# Mutating a nanobody against a DUF4376 protein

The target is a DUF4376 domain-containing protein from Pseudomonadota.

Target sequence: MAYELHIERRSHELTIAEWQTAVIQLDGVRLANNDSSAVNPSTGEVISMANRDGVAEILLESGEWATCFHFVRGQISFRATATISMASDPAHIAAAKLATALGAEIVGDEGETYDWQVG

Starting nanobody, numbered sequentially: QVQLVESGGGLVQAGGSLRLSCAASGRIDSIYIMGWFRQAPGKERDIVAAINEKKKKIYYADSVKGRFTISRDNAKNTVYLQMNSLKPEDTAVYYCNAHDSSGPGPVEGSSWGQGTQVTVSS

Modelled complex:
């Protein structure tokens, strides 16, 4: 099942600048690389080929970085893995710290709220 | 309250250089991140570079690594952005940002400058 959780602020939508600032504050979380660009040979116009703005990766115990958080329409979405409720889960740890930095709550697709402690 | 005053923007030819400055004043003792964002026409404001004093780390967006250098003069509470090898794609309004550890989040605990225009002609 693809169940998603959200980091959202009920008083005001998050901006991408807020999101990016929060991500760079944390260890174990980083902003994803920018997409490649191309030049239109007919006009000389630079064209962005794909959009990873607002995407953040988390550092896994393997040492690899994995895509985790997506900024969409003023909130952050991430997938609830089987271990997401465990305080040792890298996405759990990152989400708790990000929500705190953003003054935001973690909310499930059905409206349930999560009070994950920052460790 | 933190006030940020930006300077150093202007028009420059591709391959040229500019140095942006951002002086912070007011309640500056709790600021731990200062940095630069930019906003190109039709795009959202996007991070360029930042200094995190609490973690002693510097961040650069991939698009500016090797060309831009951020530095901070703590005695003057001023952050600088040295921009070398400028490209037309660097054209944007550049905003200084400071994040204060006492606020509830980046927007509500942060301050922004007025912005300074950088235009890189081909």
């Amino acid at each position: 099942m693809a169940y998603e959780l959200h980091i959202e602020r009920r008083s005001h939508e998050l901006t991408i600048a807020e999101w990016q600032t929060a991500v760079i504050q944390l260890d174990g979380v980083r902003l994803a690389n920018n997409d490649s660009s191309a030049v239109n040979p007919s006009t000389g116009e630079v064209i962005s080929m794909a959009n990873r703005d607002g995407v953040a990766e988390i550092l896994l115990e393997s040492g690899e970085w994995a895509t985790c958080f997506h900024f969409v329409r003023g909130q952050i979405s991430f997938r609830a893995t089987a271990t997401i409720s465990m305080a040792s889960d890298p996405a759990h740890i990152a989400a708790a710290k990000l929500a705190t930095a953003l003054g935001a709550e973690i909310v499930g697709d059905e409206g349930e709220t999560y009070d994950w402690q920052v460790g | 309250q933190v006030q940020l005053v930006e300077s150093g923007g202007g028009l420059v030819q591709a391959g040229g250089s500019l140095r942006l400055s951002c002086a912070a004043s007011g309640r500056i003792d709790s600021i731990y991140i200062m940095g630069w964002f930019r906003q190109a026409p039709g795009k959202e404001r996007d991070i360029v570079a930042a200094i995190n004093e609490k973690k002693k780390k510097i961040y650069y967006a991939d698009s500016v690594k090797g060309r831009f250098t951020i530095s901070r003069d703590n005695a003057k509470n001023t952050v600088y952005l040295q921009m070398n090898s400028l490209k037309p794609e660097d054209t944007a309004v550049y905003y200084c940002n400071a994040h204060d550890s006492s606020g509830p989040g980046p927007v509500e605990g942060s301050s922004w400058g007025q912005g300074t225009q950088v235009t890189v002609s081909s």

All structures and effects here come from computational prediction, with nothing measured in a lab.

## Mutant 1

Problem: Explain whether the CDR3 mutant V107L gains or loses affinity compared with the starting binder.

Solution: It gains predicted affinity. V107 rests against target E18, whereas the longer leucine lies on target helix residues T21 and A22, whose methyl groups plausibly suit it. Binder I33 also gains contact with target T21, and binder P106 with target A101, although some polar contacts elsewhere are lost. This mutant becomes the parent, the best design so far and the base for further mutations.

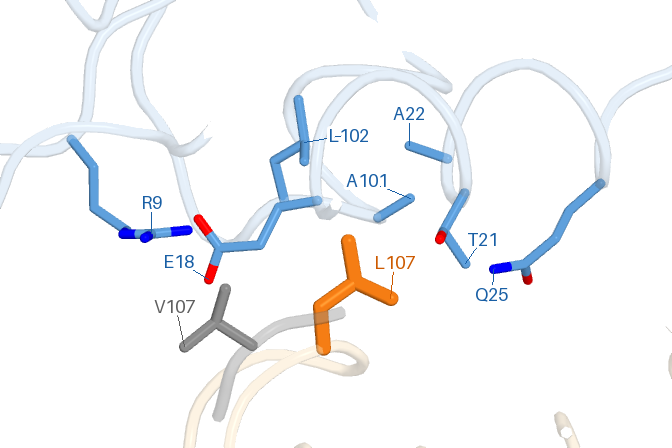
V107L near target E18, T21 and A22, with the old side chain gray, the new one orange and target residues blue. These views use one predicted model apiece and draw its polar contacts as dashes; a bond that most other predictions lack is treated as absent in the text.

## Mutant 2

Problem: Suppose N52E and Y59K are introduced into CDR2. What happens to binding?

Solution: It is predicted to weaken greatly. In the parent, N52 grazes target Q25, and Y59 covers target I24 and L31. The mutant cannot be placed reliably. New charges beside a nonpolar patch may be responsible, but neither mutation can be singled out.

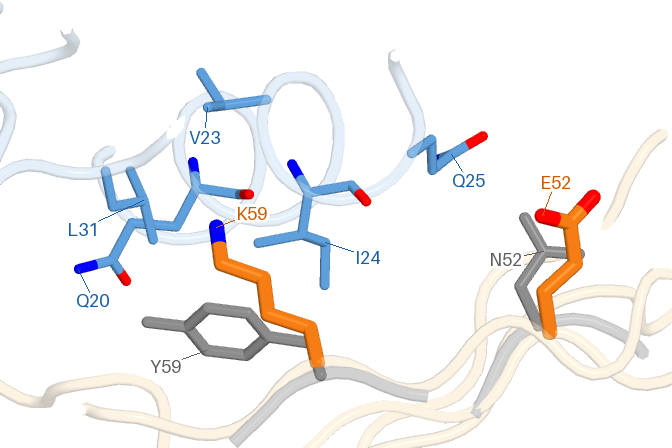
N52E and Y59K laid onto the parent's pose, near target I24, Q25 and L31.

## Mutant 3

Problem: You are deciding whether to order the CDR2 mutant K57L. Does it bind better or worse than the parent?

Solution: Far worse; predicted binding drops sharply. K57 forms a salt bridge with target D27 and a hydrogen bond to the backbone of target Q25. A leucine side chain can do neither, which may explain why no dependable pose emerges.

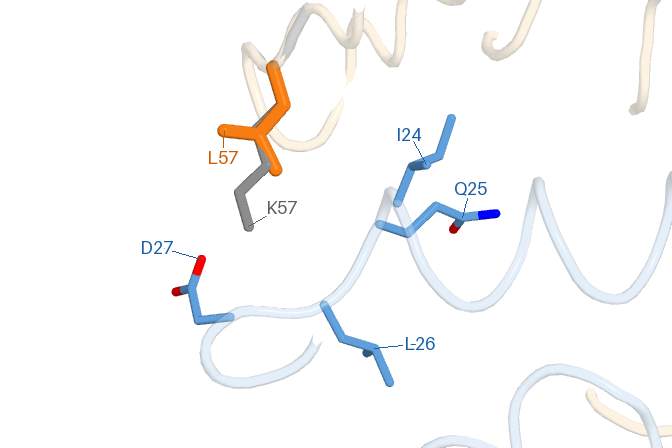
K57L laid onto the parent's pose, near target Q25 and D27.

## Mutant 4

Problem: Can you tell whether L107G makes the binder weaker or stronger?

Solution: Weaker, in the prediction. Glycine gives up leucine's packing against target T21 and A22 and finds no lasting contact of its own, while binder P106 leaves target A101. Lost packing and a more flexible loop may both contribute.

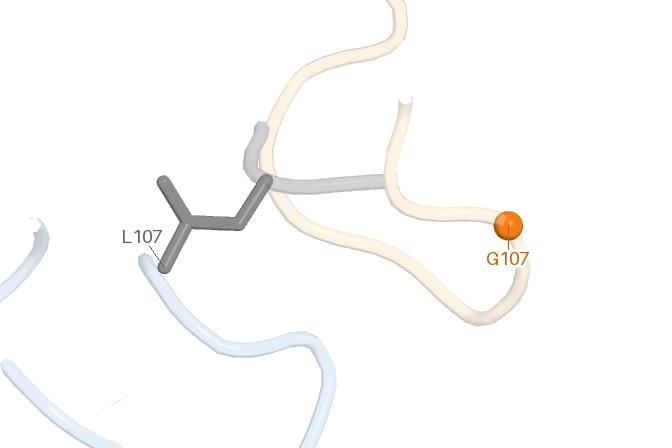
L107G with the parent laid onto the new pose and no target residue close enough to draw.

## Mutant 5

Problem: Which direction does binding move with P106Q and L107D in CDR3?

Solution: Predicted binding moves downward. The parent sets P106 against target A101 and L107 against target T21 and A22; the mutant's placement is uncertain. Polar replacements may suit these small residues poorly, but the two effects cannot be separated.

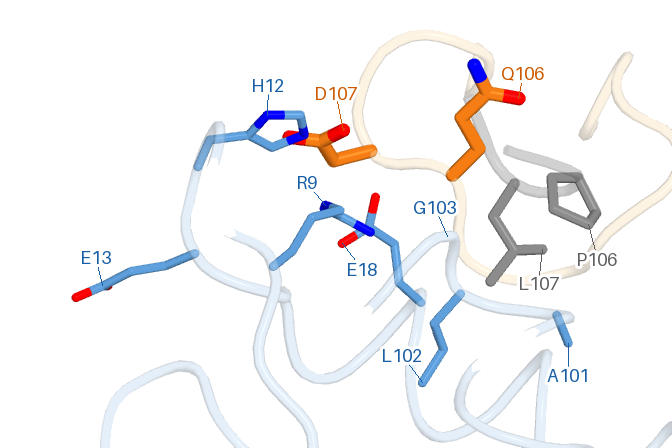
P106Q and L107D laid onto the parent's pose, near target R9, H12, E18 and A101.

## Mutant 6

Problem: Explain whether the CDR2 mutant A50D gains or loses affinity compared with the parent.

Solution: It loses a great deal of predicted affinity. A50 only brushes target I24, yet aspartate here leaves no reliable pose. A likely reason is the cost of burying a charge beside a hydrophobic side chain.

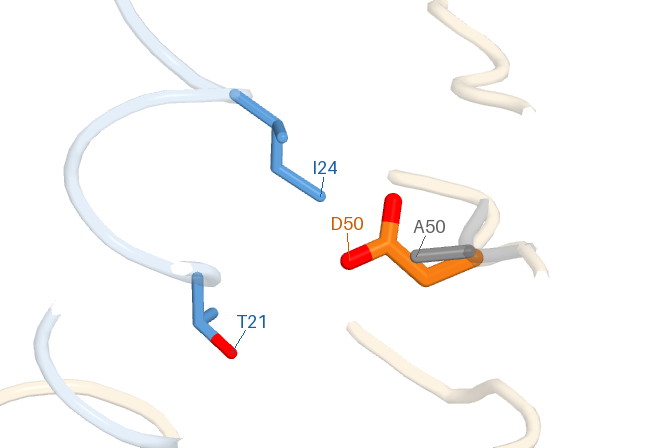
A50D laid onto the parent's pose, near target T21 and I24.

## Mutant 7

Problem: Suppose N52H and L107A are introduced together. What happens to binding?

Solution: It is expected to weaken greatly. Histidine adds bulk where N52 skims target Q25, and alanine shortens the side chain that meets target T21 and A22. With no trustworthy pose, either mutation or both could be responsible.

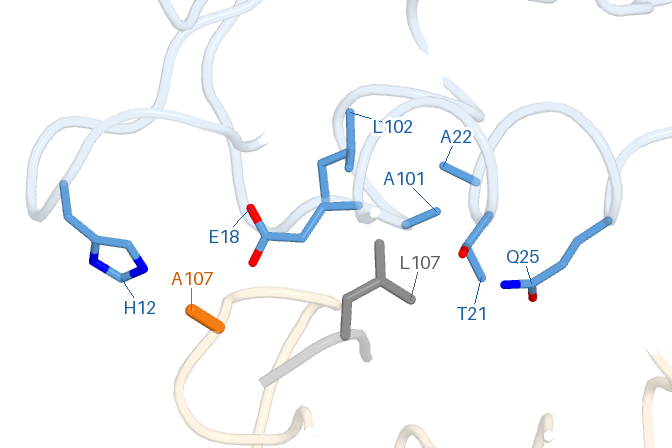
L107A laid onto the parent's pose, near target E18, T21 and A22.

## Mutant 8

Problem: You are considering ordering P106V. Does it bind better or worse than the parent?

Solution: Better; predicted binding improves. P106 sits against target A101, while valine only grazes target T100 and A101. However, binder L107 gains a backbone-to-backbone hydrogen bond with target A101. Removing proline's ring may let CDR3 settle into that bond, apparently outweighing the lost contact between binder I33 and target Q25. The parent now carries P106V and V107L.

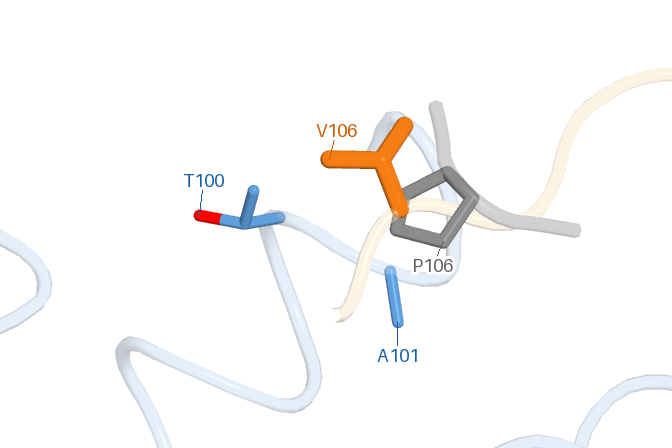
P106V near target T100 and A101, with the earlier binder laid onto the new pose.

## Mutant 9

Problem: Can you say whether G105N in CDR3 weakens or strengthens binding?

Solution: It weakens predicted binding. The backbone of G105 hydrogen-bonds to target Q25, whereas asparagine only brushes target A101 and G103. The binder shifts, and its V106 takes over contacts with target T21 and A101, while its L107 loses both, along with target A22. Glycine may permit a loop shape that keeps the leucine seated.

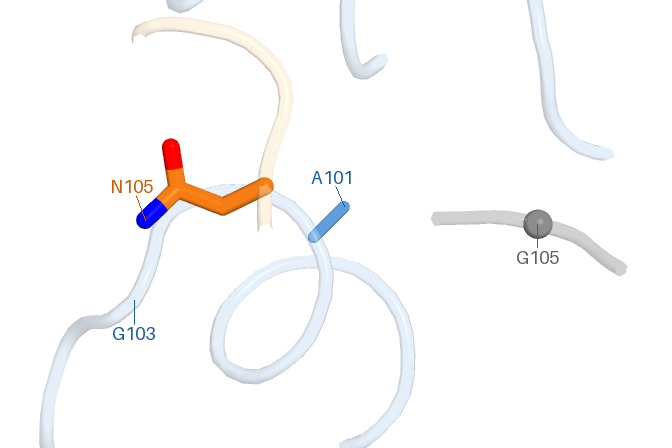
G105N near target A101 and G103, with the parent laid onto the new pose.

## Mutant 10

Problem: Which direction does binding move with L107G, now that the parent has V106?

Solution: Downward, as modelled. Leucine's packing against target T21 and A22 and its backbone bond to target A101 give way to faint contact with target R9 and E18. In the shifted pose, binder V106 meets target E18 and T21, but this apparently cannot compensate.

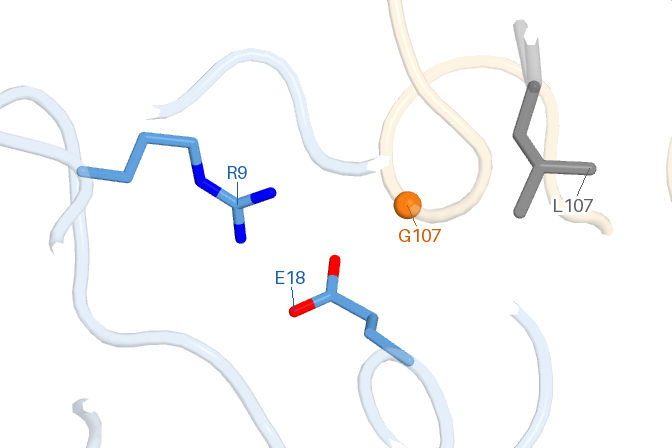
L107G near target R9 and E18, with the parent laid onto the new pose.

## Mutant 11

Problem: Explain whether combining K55F in CDR2 with G105N gains or loses affinity.

Solution: Neither; predicted affinity is roughly conserved, and the parent stays. K55 hydrogen-bonds to the backbone of target Q25, while phenylalanine lies across target Q25, L26 and D27. Binder position 105 trades its bond to target Q25 for packing against target A101, and binder L107 is unseated as the pose moves. Since G105N alone is unfavorable, phenylalanine's packing may offset its cost.

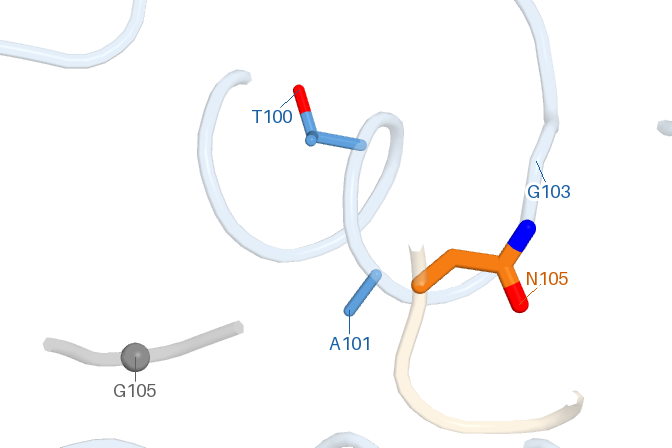
G105N near target T100, A101 and G103, with the parent laid onto the new pose.

## Mutant 12

Problem: Suppose Y59E is introduced. What happens to binding?

Solution: It is predicted to weaken greatly. The ring covering target I24 and L31 becomes a charged side chain, and no convincing pose remains. This suggests that the patch needs a nonpolar partner, consistent with the double mutant containing Y59K.

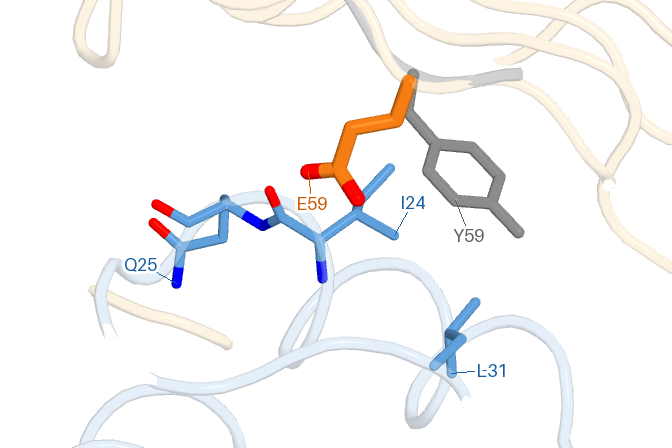
Y59E laid onto the parent's pose, near target I24, Q25 and L31.

## Mutant 13

Problem: You are weighing an order for G105S. Does it bind better or worse than the parent?

Solution: Worse; computed binding drops. Glycine's backbone bond to target Q25 gives way to glancing contacts with target T100, A101 and G103. Binder L107 again loses its hold on target T21, A22 and A101, so even a small side chain seems to disturb this loop.

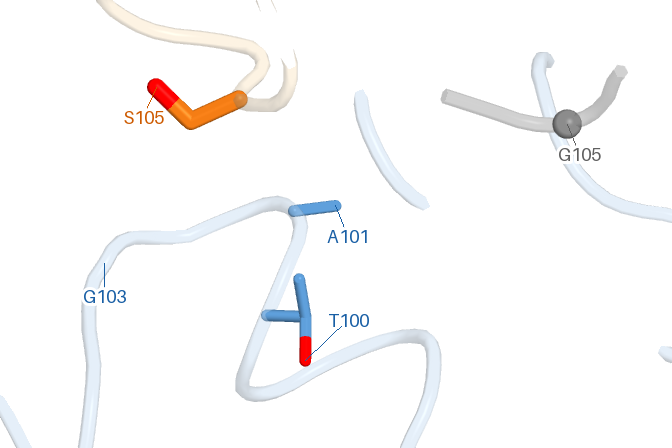
G105S near target T100, A101 and G103, with the parent laid onto the new pose.

## Mutant 14

Problem: Can you tell whether K57D gives a weaker or stronger binder?

Solution: A much weaker one, by prediction. Lysine's salt bridge to target D27 disappears, and aspartate finds no stable partner. The binder shifts, lifting its L107 off target T21 and A22. Repulsion may contribute, but K57L suggests that losing the lysine is itself costly in this pose.

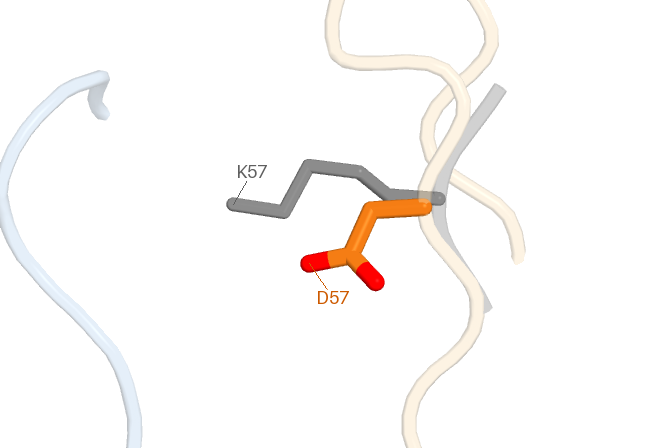
K57D with the parent laid onto the new pose and no target residue close enough to draw.

## Mutant 15

Problem: Which direction does binding move with H99N and L107E in CDR3?

Solution: Sharply upward, in the prediction. H99 rests on target T21, which asparagine only grazes. As the pose shifts, binder position 107 leaves target T21, A22 and A101. Its glutamate forms a salt bridge with target R9 and both hydrogen-bonds to and leans on target H12, plausibly outweighing the like charge of nearby target E18.

Binder K55 gains a bond to the backbone of target L26, while binder K57 loses its bridge to target D27. This comparison alone cannot divide the credit between the mutations. Both join V106 in the new parent.

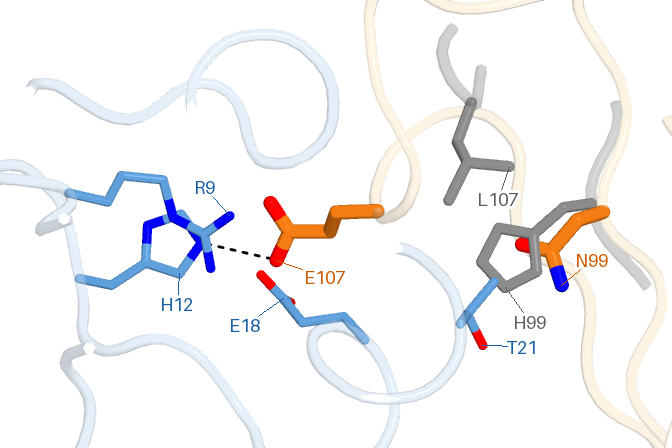
H99N and L107E near target R9, H12, E18 and T21, with the earlier binder laid onto the new pose.

## Mutant 16

Problem: Explain whether combining K55F with E107L gains or loses affinity.

Solution: It loses much predicted affinity. Phenylalanine still touches target L26 and D27, but lacks lysine's salt bridge to that aspartate and its hydrogen bonds to the target backbone at I24 and L26. Leucine gives up glutamate's bonds to target R9 and H12, merely brushing target R9 and E18. Either set of polar losses could contribute.

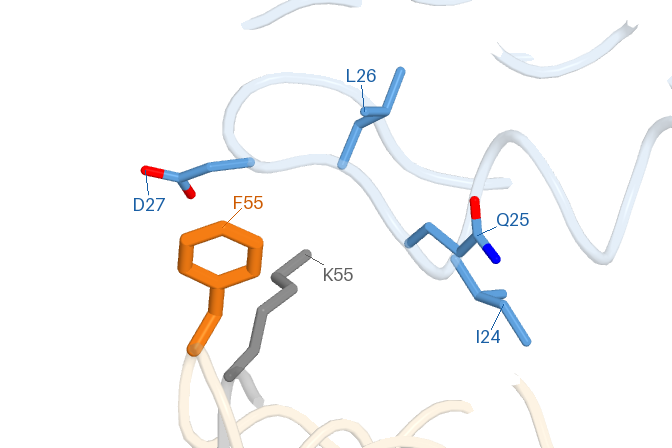
K55F near target I24, Q25, L26 and D27.

## Mutant 17

Problem: Suppose E107L is introduced alone. What happens to binding?

Solution: It is expected to weaken greatly. The bonds to target R9 and H12 vanish, and leucine makes no consistent contact, although binder K57 regains target D27. Because binder N99 is unchanged, this isolates glutamate's importance in this parent, probably through those polar bonds.

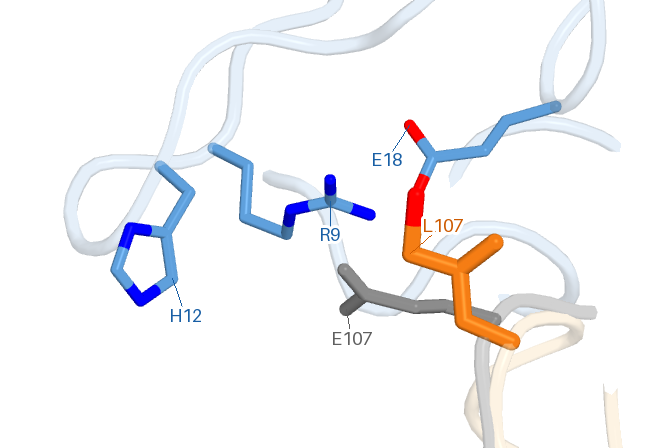
E107L near target R9, H12 and E18.

## What this target wants from a binder

The best design is mutant 15, carrying H99N, P106V and V107E relative to the start. Its predicted binding is far better than the starting nanobody's, with moderate confidence in the modelled interface.

Final sequence: QVQLVESGGGLVQAGGSLRLSCAASGRIDSIYIMGWFRQAPGKERDIVAAINEKKKKIYYADSVKGRFTISRDNAKNTVYLQMNSLKPEDTAVYYCNANDSSGPGVEEGSSWGQGTQVTVSS

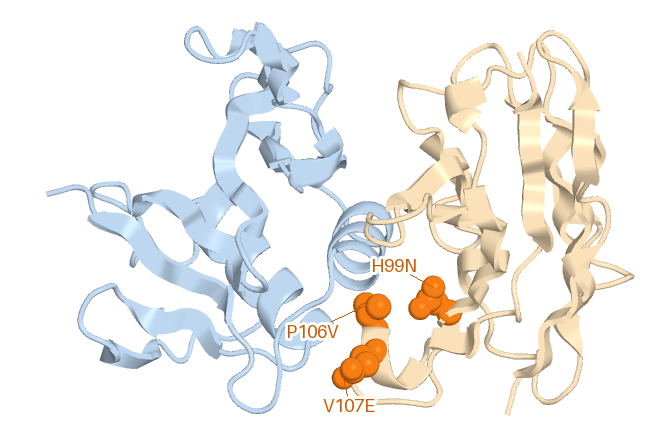
The final complex, with the target pale blue, the binder pale orange and the side chains changed by H99N, P106V and V107E as orange spheres.

In CDR3, the predictions favor glutamate at 107, reaching target R9 and H12, though it is tested only alongside N99. Leucine offers a lesser alternative on target T21 and A22. Glycine there is unfavorable, and so is aspartate when paired with P106Q. Valine is preferred to proline at 106, where its backbone finally bonds to target A101, and glycine to asparagine or serine at 105.

In CDR2, they favor tyrosine at 59 over target I24 and L31, a small uncharged residue at 50, and lysines at 55 and 57 near target D27, although only K55 keeps that salt bridge in the final pose. They argue against acids at 50, 57 or 59 and leucine at 57.

The other modelled contacts include binder Y32 and I33 on target Q25, binder F37 and W112 on target A17, and binder D46 and I47 on target Q20. These positions are never mutated, so their preferences remain untested.